Biochemist: How does a small protein grip a surface that mixes greasy side chains, exposed backbone and an arginine-rich loop? Our target is an actinomycete acetyltransferase: MEDLRDPLDFGRFVDELVAAALPESPRKPGYVKCTYLWIVEGDVVLGSLAIRHELNDFGLNEGGHIGYSVRPSARRRGHASKALNDALPVARELGISRVLVTCDEDNAGSRATIEKNSGLYEDSRNGKRRYWINTH

The starting minibinder is: VKLLQLKLKKKELILKKASEKAIQYIIANSNGDDDDDDDEKNKIIEFLYDEIEKRIKEIAKKNGKTFPDIFEVVIQ

A model of the two together, with the target as the first chain:
Amino acid sequence: MEDLRDPLDFGRFVDELVAAALPESPRKPGYVKCTYLWIVEGDVVLGSLAIRHELNDFGLNEGGHIGYSVRPSARRRGHASKALNDALPVARELGISRVLVTCDEDNAGSRATIEKNSGLYEDSRNGKRRYWINTH
Amino acid sequence: VKLLQLKLKKKELILKKASEKAIQYIIANSNGDDDDDDDEKNKIIEFLYDEIEKRIKEIAKKNGKTFPDIFEVVIQ
Repeated sequence: MEDLRDPLDFGRFVDELVAAALPESPRKPGYVKCTYLWIVEGDVVLGSLAIRHELNDFGLNEGGHIGYSVRPSARRRGHASKALNDALPVARELGISRVLVTCDEDNAGSRATIEKNSGLYEDSRNGKRRYWINTH
Repeated sequence: VKLLQLKLKKKELILKKASEKAIQYIIANSNGDDDDDDDEKNKIIEFLYDEIEKRIKEIAKKNGKTFPDIFEVVIQ
């Protein structure tokens, strides 16, 4: 077993775990600049949120501007909704007047999160519901 | 709950990049606040967050910092 405290070994360990346990992203969405933020409570990382600075074809049709993840043990406790709300002024400072946020058609938690943040449904594409949220 | 940006020294850049890569994969494959992902995927995601958090705490301790001191408020 490799020493996970070594930064290089940790990076490789993460890559191997992701490759073995999660499906590889089947799409190469093209590079866009992204801001990575952490959802934190006290000494605990509860999740993460990414703001894509612009929409390429993948972002426009599937990923949106903002994606987020709440660790399974912390889900359904309002953390995603708070994080999305707090991300809106960050997106505004990045020059994004309206953010596209998406969720899987069957993702009731994410749908509720987006709608609580005043998401306006536009359409669905590739099994994703697409919503717009004003950042002002 | 706070939304924070991780600030690490140059020597910790590998951990920062590895953590962001893990989160990028997680977000791409399990987006949002729903737990309808399968149990095995959820176990891996939970483990990744545990390991990331543990590693960040170790770096804070090595640098004589508390966990909150390695984060900064997002600045435009």

Structural biologist: It has to bury the grease while satisfying the polar groups. Its opening strand pairs with the target's Trp38 and Val40, its helices cover hydrophobic patches, and an acidic loop lies near the target's Arg75. All structures and outcomes here are computed, not measured.

Biochemist: Is L6V with I27A a neutral change for binding?

Structural biologist: No, it's predicted to be detrimental. On the binder's strand, Val6 only grazes the target's Trp38. In its first helix, Ala27 loses the target's Gly67 and Tyr68. Either truncation could cost useful packing.

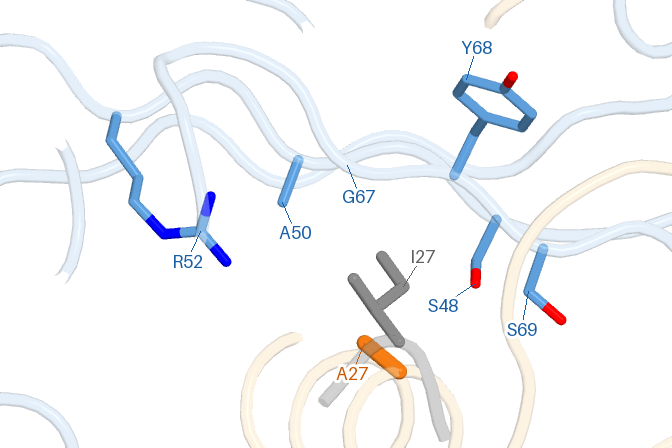
I27A near Gly67 and Tyr68, with the old side chain gray, the new orange and target residues blue. Dashes in these pictures mark polar contacts in a single prediction; the text goes by what most predictions agree on, which may be fewer bonds.

Biochemist: V1M with I44K would impair recognition. True?

Structural biologist: Not true; predicted recognition stays steady. The binder's terminal Met1 trades the target's Glu41 for Ile39, Lys82 and Ala83, while Lys44 touches the target's Ala21 as isoleucine does.

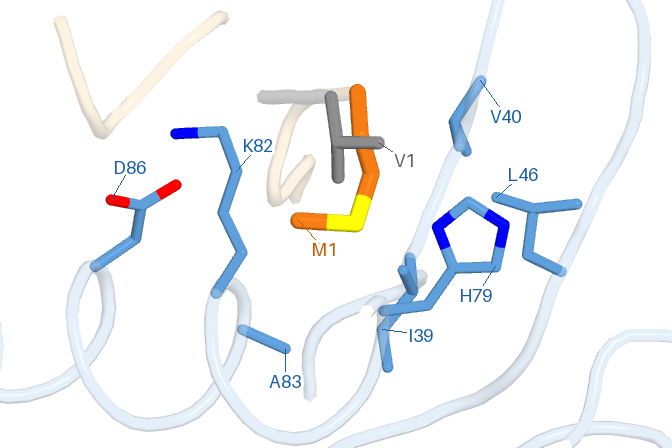
V1M near the target's Ile39, His79 and Lys82.

Biochemist: Is K2I with R55W an improvement or a regression?

Structural biologist: Neither; it's modelled on par. Binder position 2 bonds to the target's Val40 through backbone, which isoleucine preserves. In the second helix, Trp55 keeps the target's Phe10 and shifts a hydrogen bond from its Arg5 backbone to Leu4.

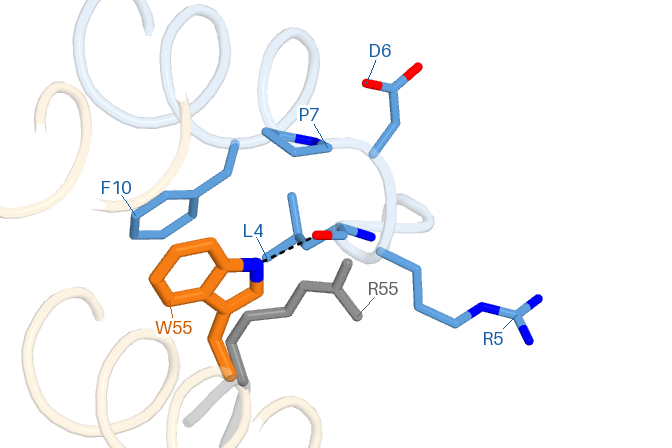
R55W near the target's Leu4, Arg5 and Phe10.

Biochemist: Is the effect of S19A with N31P positive, negative or null?

Structural biologist: Positive, by prediction, so both carry forward. The binder's Ala19 still meets the target's Trp38, and alanine suits a helix. Pro31 loses a backbone bond to the target's Asn107, but neighbouring binder Ser30 gains one to the target's Ser69. Proline may stiffen the loop usefully, though neither change is isolated.

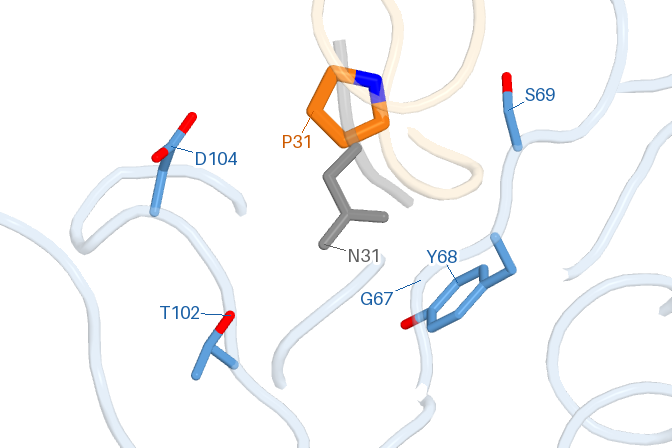
N31P near the target's Tyr68, Ser69 and Asp104.

Biochemist: True or false: D33W with D34N strengthens binding.

Structural biologist: False; predicted binding weakens. The binder's Trp33 loses aspartate's hydrogen bond to the target's Arg76 backbone, and Asn34 turns from the target's Arg75 to Asp106 and Asn107. Nearby backbone bonds disappear too, suggesting a displaced loop.

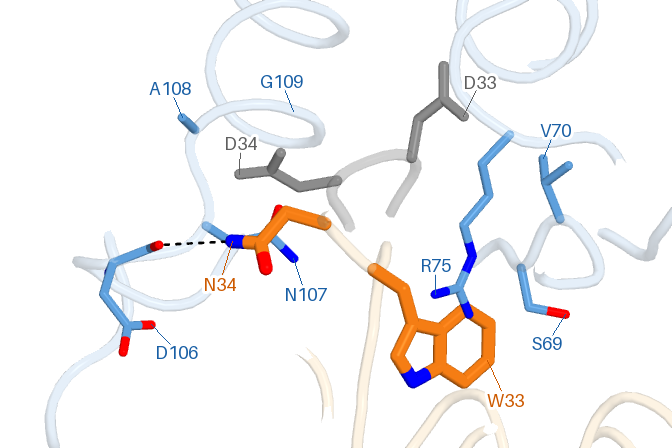
D33W and D34N near the target's Arg75 and Asn107, with the old binder laid onto the new pose.

Biochemist: Is D36A with F47L neutral?

Structural biologist: Yes, neutral in the model. The binder's Asp36 hardly reaches the target's Arg75, so alanine sacrifices little. Leu47 gives up phenylalanine's contact with the target's Phe13, apparently cheaply.

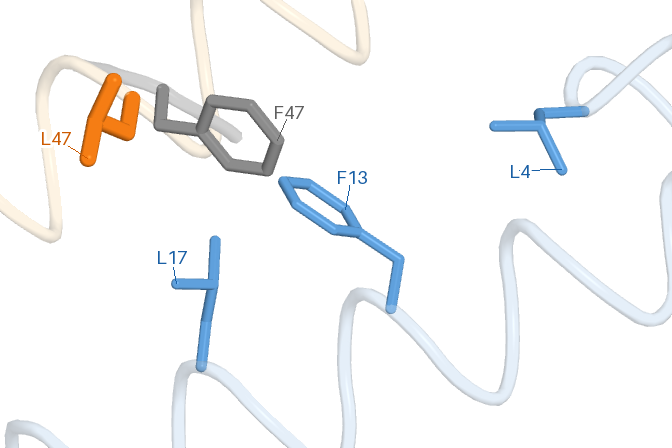
F47L near the target's Phe13 and Leu17.

Biochemist: Would L15M with D34N impair recognition?

Structural biologist: No, it's expected to hold steady. The binder's Met15 settles against the target's Phe10, and Asn34 keeps its backbone bond to the target's Arg75. That points to D33W as the likelier cause of the previous loss.

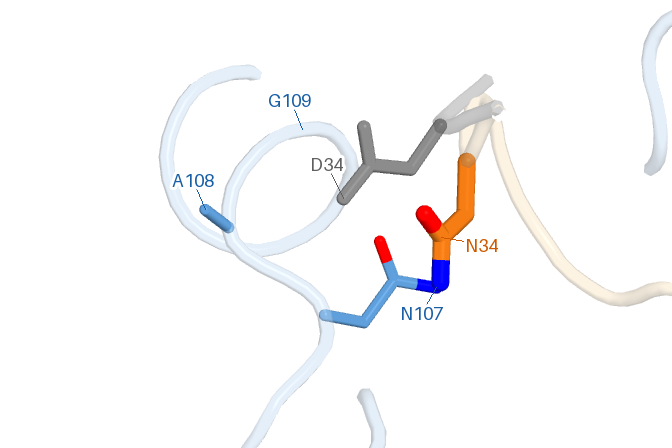
D34N near the target's Asn107 and Gly109.

Biochemist: Does Y25F with F47M improve on the best design so far, or regress?

Structural biologist: Neither, computationally. The binder's Phe25 keeps the target's Val18 and exchanges Leu17 for Ala21 and Leu22, so the hydroxyl seems dispensable. Met47 just brushes the target's Phe13.

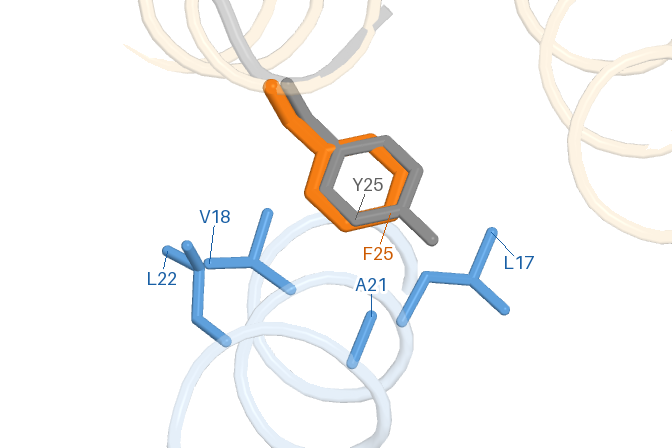
Y25F near the target's Val18, Ala21 and Leu22.

Biochemist: What effect does A18L with D35I have on affinity?

Structural biologist: Null, as predicted. The binder's Leu18 meets the target's Gly11 instead of Phe10. Ile35 forfeits a salt bridge with the target's Arg76 but still rests against it; exposed ion pairs are often worth little.

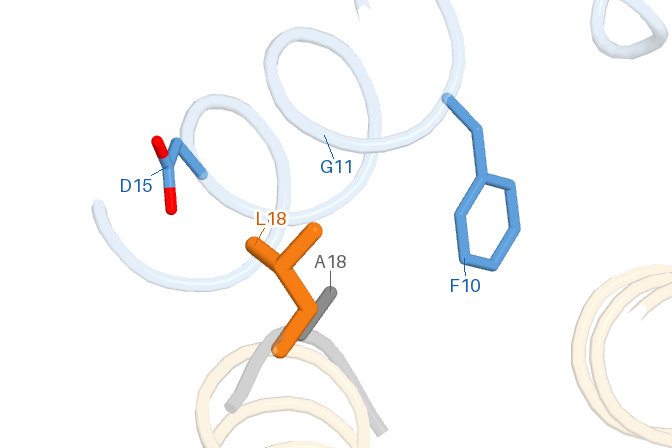
A18L near the target's Phe10 and Gly11.

Biochemist: True or false: Y25R with P68L strengthens binding.

Structural biologist: False; modelled binding gets weaker. The binder's Arg25 gains a salt bridge to the target's Glu24 but leaves Leu17, while Leu68 remains peripheral. Perhaps that greasy patch prefers a ring to a charge, though the changes aren't separated.

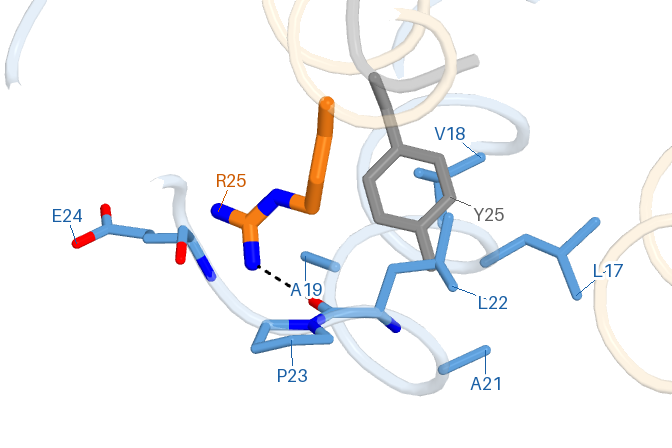
Y25R near the target's Leu17, Val18 and Glu24.

Biochemist: Is K2Q with L3F neutral?

Structural biologist: No, it's computed to be detrimental. The binder's Gln2 retains the strand pairing. Phe3 adds the target's Ile39, Leu49 and Ala83, but binder Val1 loses the target's Glu41 and His79. The ring may nudge the strand's tip away.

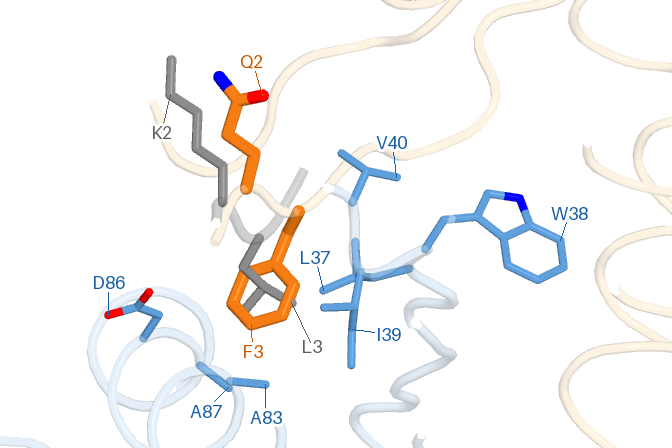
L3F and K2Q near the target's Leu37, Ile39 and Val40.

Biochemist: R55I with I75V would impair recognition. True?

Structural biologist: Not true; it's predicted to stay level. The binder's Ile55 cannot make arginine's hydrogen bonds to target backbone but keeps the target's Phe10, which may matter more. In the binder's tail, Val75 keeps the target's Pro89 and loses Val90.

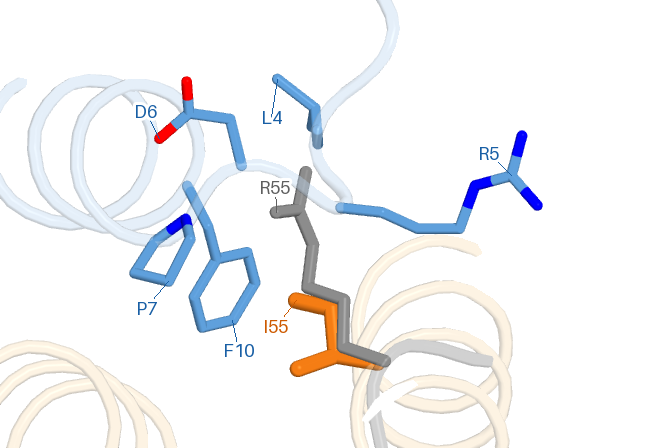
R55I near the target's Arg5 and Phe10.

Biochemist: K2M with N42Y: improvement or regression?

Structural biologist: On par, the model says. The binder's Met2 preserves the backbone bond to the target's Val40, and Tyr42, in the second helix, lies on the target's Pro72 just as asparagine does.

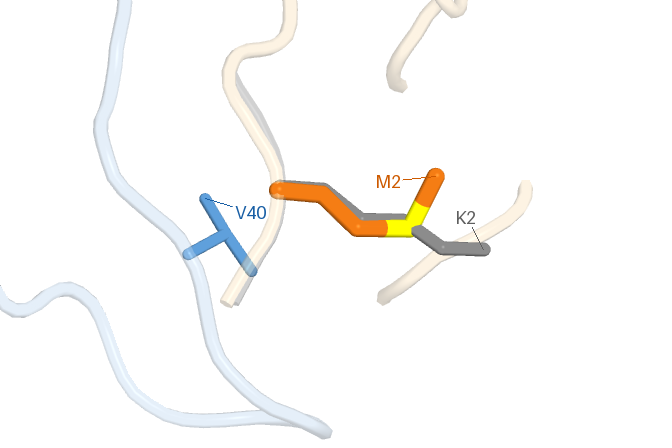
K2M beside the target's Val40.

Biochemist: Is the effect of I27V with D35I positive, negative or null?

Structural biologist: Predicted positive, and both are kept. The binder's Val27 releases the target's Leu49 and Ala50 but, unlike alanine, holds Gly67 and Tyr68. Ile35 again lies on the target's Arg76, and binder Ser30 gains a backbone bond to the target's Arg75. Since D35I gives no gain alongside A18L, valine may help the loop settle, but neither change appears alone.

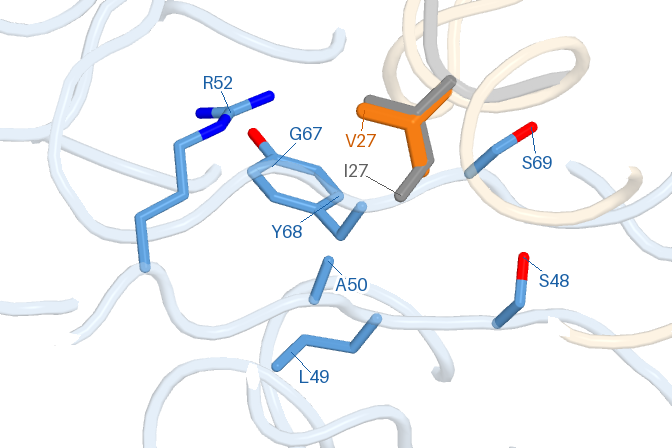
I27V near the target's Ala50, Gly67 and Tyr68.

Biochemist: True or false: A18L with S30G strengthens binding.

Structural biologist: False; predicted binding is far weaker. The binder's Gly30 loses serine's hydrogen bonds to the target's Ser69 and Arg75, and binder Gly32 unpairs from the target's Tyr68. Leu18 touches the target's Phe10 and Gly11 and seems tolerated in the earlier pairing, so I suspect glycine loosens the loop.

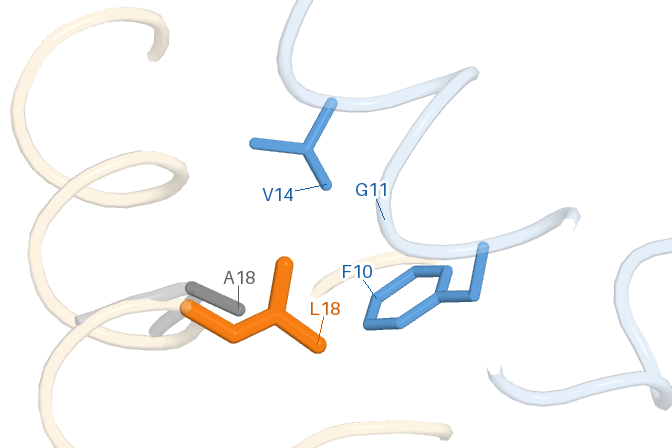
A18L near the target's Phe10, Gly11 and Val14.

Biochemist: Is Y49F with P68Q neutral?

Structural biologist: Yes, by prediction. The binder's Phe49 loses hydrogen bonds to the target's Ser48 and Ser69, yet its ring stays against Trp38, Val45 and Arg71. Gln68 adds a bond to the target's Gly42 backbone, which might compensate.

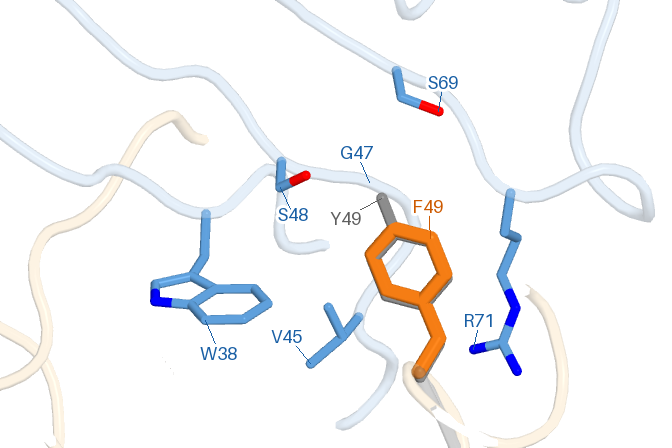
Y49F near the target's Trp38, Ser48 and Arg71.

Biochemist: Would K2F with P31S impair recognition?

Structural biologist: Yes, in the model. The binder's Phe2 keeps the strand pairing. Ser31 bonds to the target's Asp104 and Asn107, but binder Ser30 loses the target's Ser69. Proline's constraint may outweigh those polar contacts.

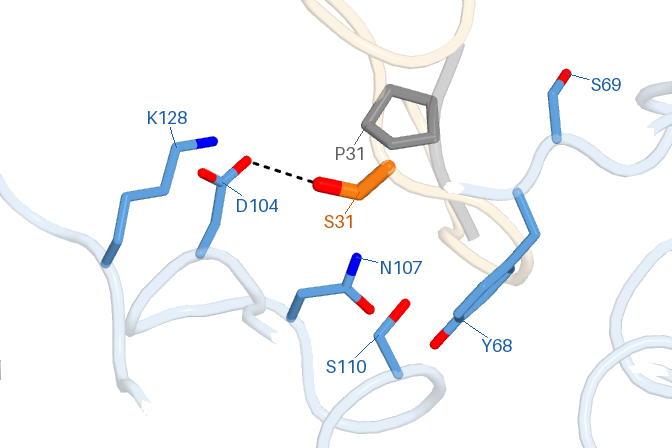
P31S near the target's Asp104 and Asn107.

Biochemist: Is E20M with P31H an improvement or a regression?

Structural biologist: A large predicted regression. The binder's Met20 touches the target's Tyr36 as glutamate does. His31 shifts its backbone bond from the target's Asn107 to Ser110, and binder Ser30 again loses the target's Ser69. Loop rearrangement is plausible, though losing glutamate could contribute.

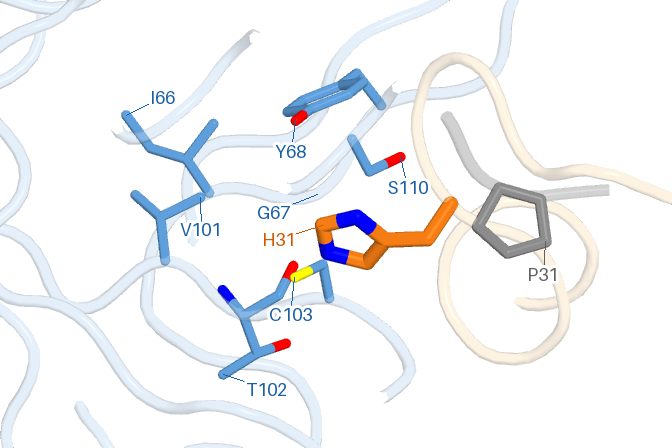
P31H near the target's Tyr68, Thr102 and Ser110.

Biochemist: Which design comes out best overall?

Structural biologist: The one carrying S19A, I27V, N31P and D35I, predicted to bind far better than the start, with a confidently modelled interface: VKLLQLKLKKKELILKKAAEKAIQYIVANSPGDDIDDDDEKNKIIEFLYDEIEKRIKEIAKKNGKTFPDIFEVVIQ

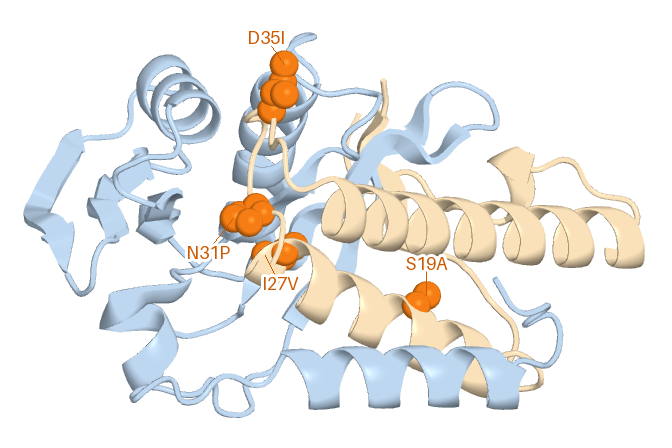
The final complex, target pale blue and binder pale orange, with changed side chains as orange spheres.

Biochemist: So what does this target want?

Structural biologist: The predictions favor a strand paired with the target's Trp38 and Val40, with latitude at binder position 2 and leucine at 3. They favor hydrophobic cover for the target's Phe10 and Trp38, alanine at binder position 19, rings at 25 and 49, and valine at 27. The binder's Glu46, Asp50 and Glu53 pair with the target's Arg71 in the final model, though no candidate changes them.

The binder's loop looks most sensitive. There the models favor Ser30, Pro31, Gly32 and Asp33, which hydrogen-bond around the target's Tyr68, Ser69, Arg75 and Arg76, and they accept isoleucine at 35. Because changes come in pairs, the cautions are inferences: avoid glycine at 30, replacing Pro31, large rings at 3 or 33, arginine at 25, and trimming 6 and 27 together.